The target is a bacterial DUF86 domain-containing protein: MEEKKDFYKLVEEICIKDRRYKADAYEFVMQALHFTQGKLKKKAHLSGKELLLGIKDFAIEQYGPMSKTVLEHWGLTKTEDFGNIVFNMVGRKILSKTEEDSIADFKEVYAFQEAFGNVLRDVVIKEKI

The starting design is a 63-residue minibinder: QNFFSSRFIKFSEEELKELFEPFYQELKELKKQGVLESEKEVEEIFNIFIDRFLKKLKKREQQ

The predicted pose of the binder on its target:
């Protein structure tokens, strides 16, 4: 289908110009967006903060204790990185934004250590019983 | 529900090695903090979690 080819082609083009993030990261954010919309029963526009909270839940659901490691492997170390992913996709018209949407909405929303850094520790402590 | 079907998100054998090394170092850090008590315990937990991770990835790829 042309739309599927358009997404993958556009992401490959983004990655040529912006080498910070692997193509995997773009697909991950799209999947997290759909997950978050389903979870909130919200087909309309998500705010940056809504998306970031949904990304947190989705990453942990998909990768559990490996969540931080997987995200870092893709070049993602802070919440602003998800903003860069989103705005790169807006620039290629994969996503749209409102005038209220800003990269600032993605800055310092949570530290990855806060969101992902205790998943391993918590599972280890719980399962040592 | 197969929410997840992916063309970019795949992990080659080389990429899996790159993921597991820093993950192993996280477990070693837990040992330094006293959460894990021995190198044997680090190895046991590492093997359990990488087996779970790989099993979950294999299940998705069969979709």
């Amino acid at each position: 289908m042309e739309e599927k080819k358009d997404f993958y082609k556009l992401v490959e083009e983004i990655c040529i110009k912006d080498r910070r993030y692997k193509a995997d990261a773009y697909e991950f954010v799209m999947q997290a967006l759909h997950f978050t919309q389903g979870k909130l029963k919200k087909k309309a526009h998500l705010s940056g903060k809504e998306l970031l909270l949904g990304i947190k839940d989705f990453a942990i659901e998909q990768y559990g204790p490996m969540s931080k490691t997987v995200l870092e492997h893709w070049g993602l170390t802070k919440t602003e990185d998800f903003g860069n992913i989103v705005f790169n996709m807006v620039g290629r018209k994969i996503l749209s934004k409102t005038e209220e949407d800003s990269i600032a909405d993605f800055k310092e929303v949570y530290a990855f250590q806060e969101a992902f850094g205790n998943v391993l520790r918590d599972v280890v402590i719980k399962e040592k019983i | 529900q197969n929410f997840f079907s992916s063309r970019f998100i795949k992990f080659s054998e080389e990429e899996l090695k790159e993921l597991f090394e820093p993950f192993y170092q996280e477990l070693k850090e837990l040992k330094k903090q006293g959460v894990l008590e021995s190198e044997k315990e680090v190895e046991e937990i590492f093997n359990i979690f990488i087996d779970r991770f790989l099993k979950k990835l294999k299940k998705r790829e069969q979709q």

The site is mostly helical. Target Y63, P65, M66, V70 and W74 form a hydrophobic surface that continues onto L120, V123 and V124, with polar residues such as K22, E27, Q62 and E127 around it. The binder covers this with an N-terminal loop and two helices. All structures here are modelled, and every effect on binding is a judgment from a predicted interface, not a measurement. Each step modifies the incumbent, the best design so far.

Step 1 makes the substitution F49->Y in binder helix 2, where the phenylalanine lies against target L120, V123 and V124. Computed binding drops sharply. The variant has no reliable placement, so the reason is an inference: the added hydroxyl may be costly to bury among these aliphatic side chains.

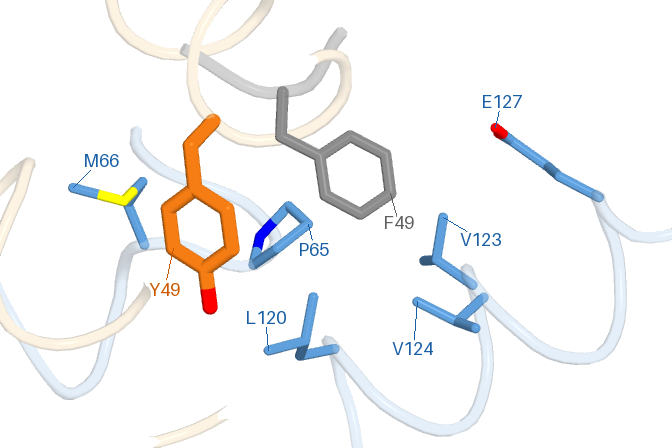
F49->Y, laid onto the earlier pose near target L120, V123 and V124, with the old side chain gray, the new one orange and target residues blue. These views use one predicted model apiece and draw its polar contacts as dashes; the text follows the consensus of the predictions, so the two can differ.

Step 2 is K10->F/F11->I/L36->M, all in binder loops. K10 grazes target D24, F11 rests on target V70 and W74, and L36 meets target V124. The variant ranks far worse, and its position on the target is uncertain. Losing the aromatic ring at 11 is a plausible cause, though the three substitutions cannot be separated.

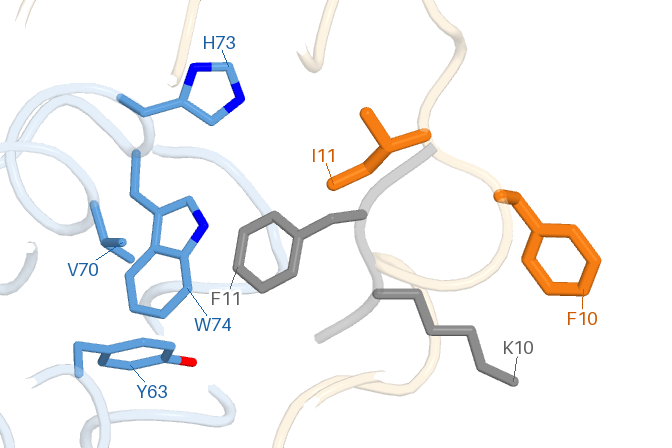
F11->I and K10->F, with target Y63, V70, H73 and W74.

Step 3 combines I9->H/E15->N/R60->V. In the binder loop, I9 sits among target D24, E27, F28 and W74. E15 in helix 1 engages target K22 and H73, and R60 in helix 2 hydrogen-bonds to target Q62. The combination underperforms badly in silico. No dependable complex emerges, perhaps because a hydrophobic anchor and several polar links are disturbed together.

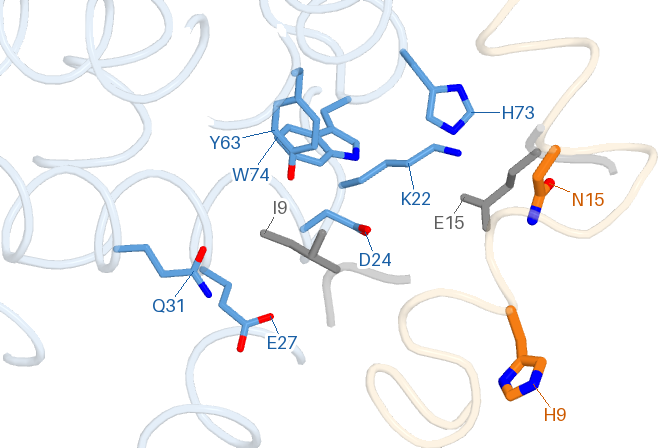
I9->H and E15->N, laid onto the earlier pose beside target K22, D24, E27, H73 and W74.

Step 4, E15->H, replaces the glutamate that forms a salt bridge with target K22 and a hydrogen bond with target H73. It ranks worse. The histidine still leans on H73 but makes neither polar interaction, which suggests that the carboxylate is useful here.

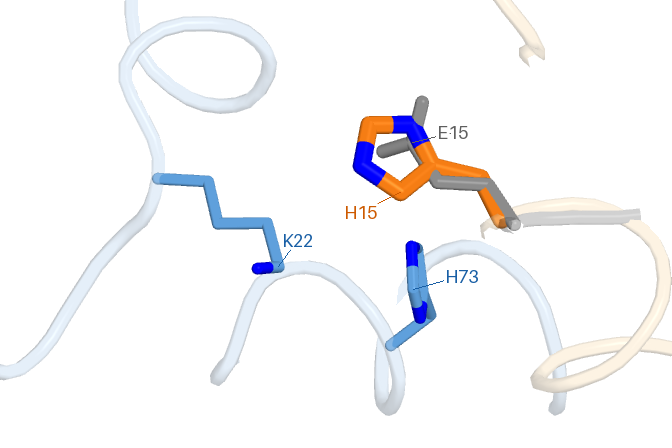
E15->H, with target K22 and H73.

Step 5 is F8->M/F23->Y/K56->H. Binder F8 nestles among target Y8, V11, E12, A23 and E27. F23 in helix 1 covers target P65, M66 and L120, and K56 in helix 2 bonds to the target's E61 backbone. Computed binding falls steeply. The binder shifts, bringing M8 to target Q62 and Y63, while Y23 hydrogen-bonds to target T69 and H56 to the target backbone at E61 and G64. These new bonds apparently cannot repay the loss of the original packing.

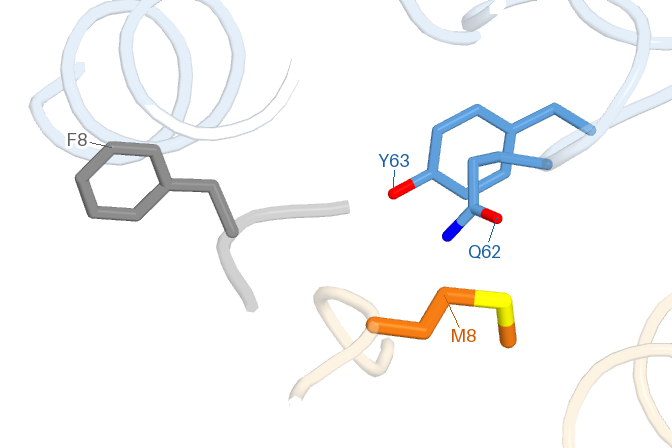
F8->M near target Q62 and Y63, with the old binder laid onto the new pose.

In step 6, I9->E changes the loop residue that packs against target F28 and W74 and makes a backbone hydrogen bond to target E27. This is expected to be a weaker binder. The glutamate finds no lasting contact, and neighbouring loop contacts disappear too. A negative charge probably fits poorly beside target D24 and E27.

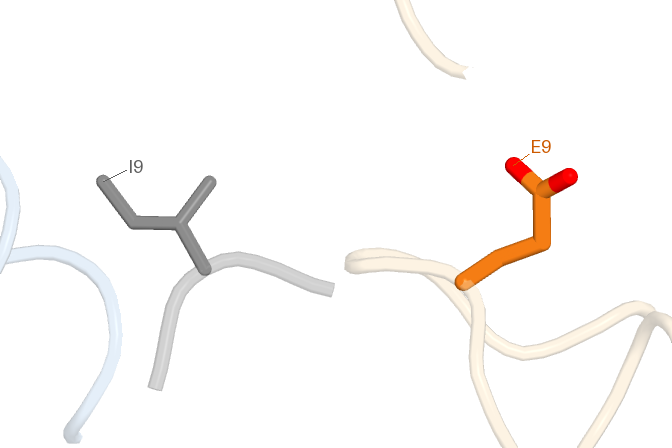
I9->E, with the old binder laid onto the new pose.

Step 7 makes F3->Q/F4->H/L30->D. In the loop, F3 touches target H34 and F4 brushes target Q31, while L30 in helix 1 lies on target L120, R121 and V124. The ranking is about the same. Q3 and H4 hold no steady contacts and D30 only skims L120, so the original contacts seem dispensable in this design, or are offset by new packing from binder F8 and F11.

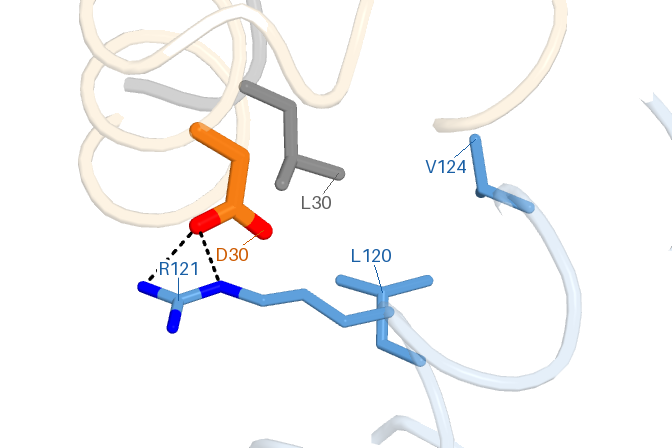
L30->D, with target L120, R121 and V124.

Step 8, L19->R, alters a helix 1 leucine seated on target T69, V70 and H73. It ranks far below the incumbent. The binder can no longer be placed with confidence, likely because a long, charged side chain cannot be buried where the leucine fits.

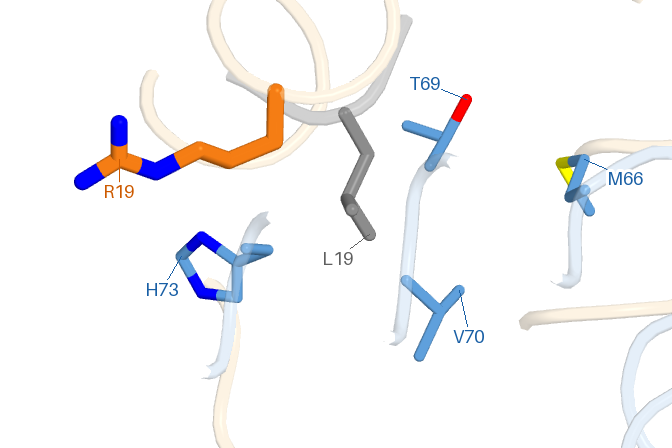
L19->R, with target M66, T69, V70 and H73.

Step 9, R60->L, replaces the helix 2 arginine that hydrogen-bonds to both the side chain and backbone of target Q62. Computed binding goes up, and this becomes the incumbent. The leucine makes only glancing contact with Q62, so local contacts do not explain the gain. The binder's N-terminal loop also rearranges, which may contribute: F3 moves to target K4 and Y8, and F4 reaches target F7.

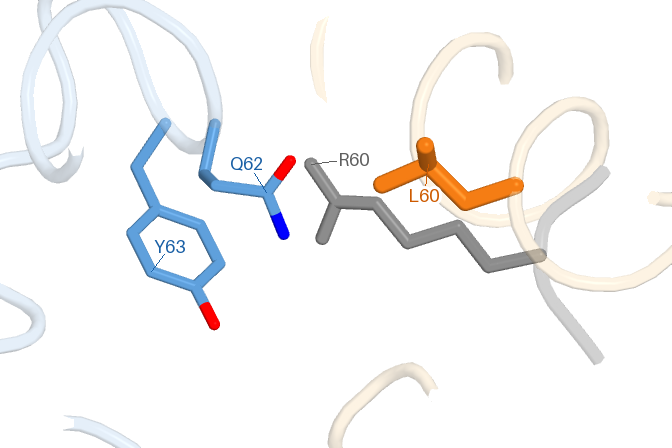
R60->L, with target Q62 and Y63.

Step 10 is R7->F. In the new incumbent, this loop arginine forms a salt bridge with target E27, a hydrogen bond with target Y8 and a backbone hydrogen bond with target Q31. The variant is expected to bind much more weakly. The phenylalanine has no stable partner, and binder F3 and F4 lose contacts as well, suggesting that the arginine holds the loop in place.

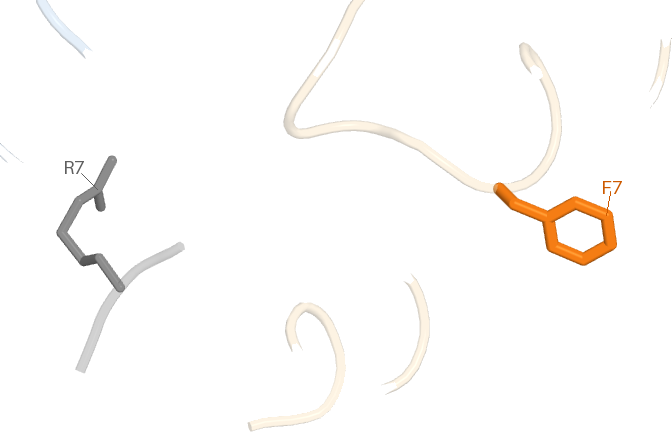
R7->F, with the old binder laid onto the new pose.

Step 11 brings N2->K/F3->E/E18->F. Binder N2 hydrogen-bonds to target H34, F3 lies against target K4 and Y8, and E18 in helix 1 pairs with target K22 and touches H73. The result underperforms in silico. None of the new residues keeps a steady contact, so the cost could come from the loop, the lost salt bridge or both.

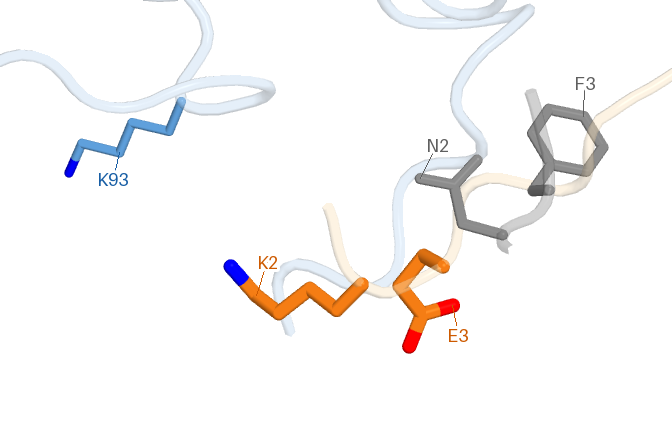
F3->E and N2->K, with target K93 and the old binder laid onto the new pose.

Step 12 is L19->Y/F23->L/L36->F. Binder L19 contacts target T69, V70 and H73, F23 spans target M66, T69 and L120, and L36 meets target V124. It ranks far worse. In a shifted pose, Y19 hydrogen-bonds to H73 but leaves V70, L23 retains only L120, and F36 stays on V124. Enlarging one central side chain while shrinking another may spoil the fit of helix 1.

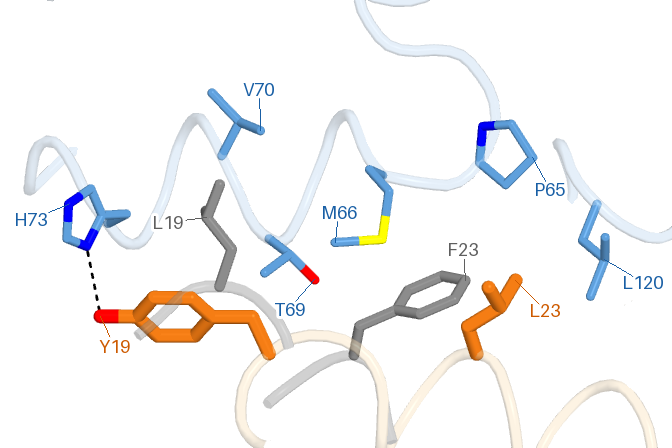
L19->Y and F23->L, with target M66, T69, V70, H73 and L120.

Step 13 makes F3->S/Q33->N/R52->G. Binder F3 rests on target K4 and Y8, Q33 in helix 1 hydrogen-bonds to target R121, and R52 in helix 2 forms a salt bridge with target E127. Computed binding goes down. All three shorter residues lose their hold, presumably for lack of reach, and glycine may also loosen the helix.

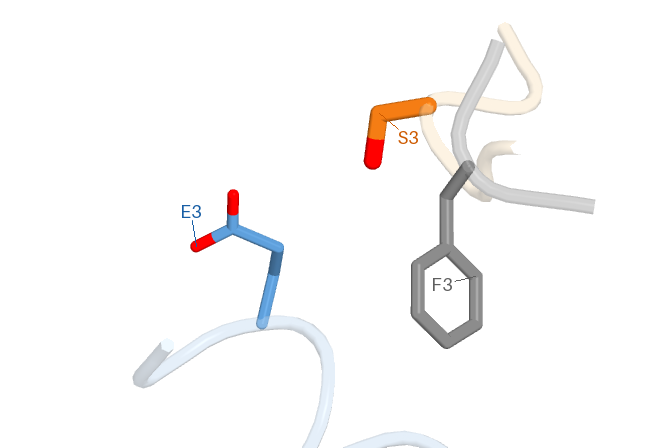
F3->S, with target E3 and the old binder laid onto the new pose.

Step 14 is R7->Q/I9->H/K56->T. Binder R7 bonds to target Y8, E27 and Q31, I9 fills the space by target F28 and W74, and K56 reaches target E61 and Q62. A much weaker binder is expected. Q7 disengages, H9 only grazes target D24, E27 and Q31, and T56 scarcely reaches Q62. The earlier single substitutions at 7 and 9 make the loop a likely source of the loss.

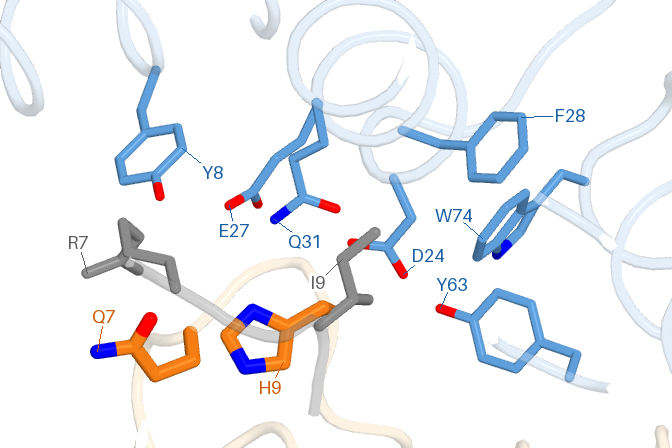
I9->H and R7->Q, with target Y8, D24, E27, F28, Q31 and W74.

Step 15, K56->R, changes the lysine that bonds to the target's E61 backbone and lies along its Q62. Computed binding is essentially unchanged, and the incumbent stays. Arginine keeps the hydrogen bond and packs against target Y63 instead, so either long, basic side chain seems to serve.

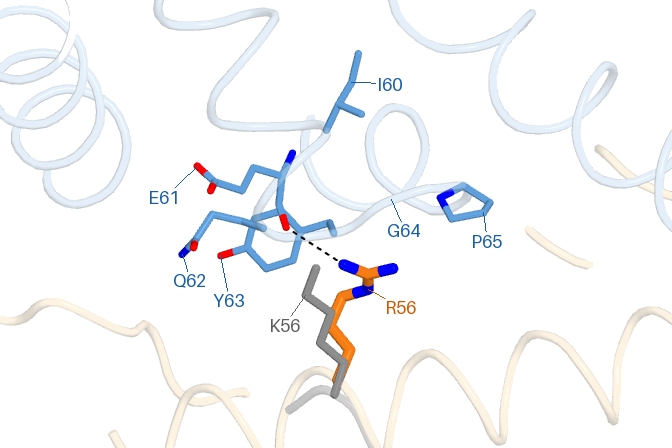
K56->R, with target E61, Q62 and Y63.

Step 16 makes L36->W in the loop between the binder's helices, where leucine touches target V124. It ranks level with the incumbent and is not kept. Tryptophan meets the same valine, suggesting that this position has room for bulk but gains little from it.

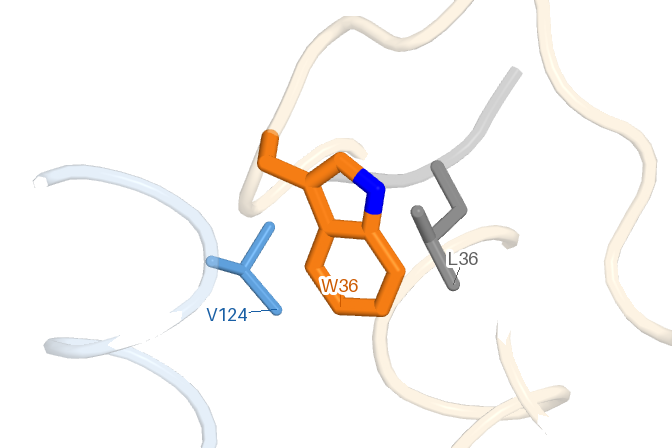
L36->W beside target V124, with the old binder laid onto the new pose.

Step 17 combines I45->M/F49->I/K56->R along helix 2. I45 just reaches target V124, F49 covers target P65, L120, V123 and V124, and K56 contacts target E61 and Q62. The variant outperforms the incumbent in silico, and all three substitutions are carried forward. M45 now lies on target V124 and E127, I49 on target P65, M66 and V123, and R56 on target Y63 while keeping the E61 bond. Since K56->R alone is neutral, repacking at 45 and 49 may underlie the gain, though neither substitution is tested alone.

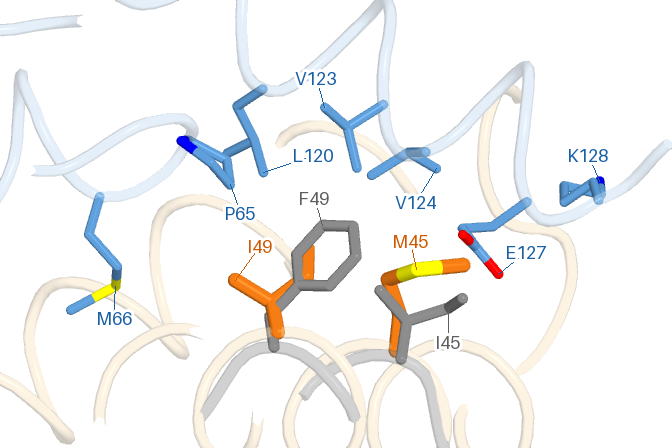
F49->I and I45->M, with target P65, M66, V123, V124 and E127.

Step 18, I48->L, alters a helix 2 residue in faint contact with target E127. The ranking hardly moves, so the incumbent stands. Leucine packs more fully against E127, but a nonpolar contact with a charged side chain probably offers little.

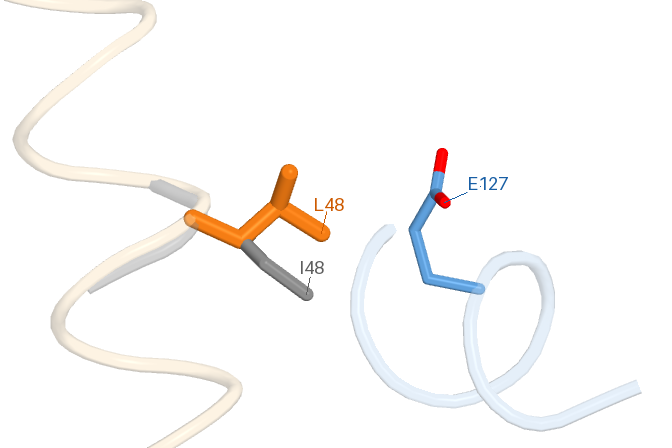
I48->L, with target E127.

The best design comes from step 17, carries I45->M/F49->I/K56->R/R60->L, and ranks far better than the start, with a confidently predicted interface: QNFFSSRFIKFSEEELKELFEPFYQELKELKKQGVLESEKEVEEMFNIIIDRFLKRLKKLEQQ

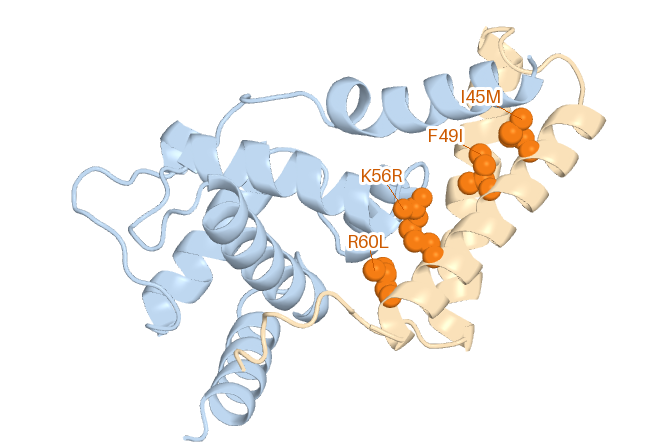
The final complex, with the target pale blue, the binder pale orange and side chains that differ from the start as orange spheres.

The predictions favor a binder with a well-fitted hydrophobic face. Binder I9 and F11 flank target W74, L19 and F23 cover the target's M66, T69 and V70, and F53, never varied here, rests on target Y63, M66 and V70. Toward target V123 and V124, nonpolar M45 and I49 are favored in combination with R56, and at binder position 60 leucine is preferred to arginine.

Around that face, the predictions favor keeping binder R7, a glutamate at 15 and a long basic residue at 56. Binder positions 30, 36 and 48 appear more forgiving. The changes to avoid are a charge at 9 or 19, a tyrosine at 49 and a phenylalanine at 7, along with combined substitutions that strip the loop's contacts or reshape the centre of helix 1.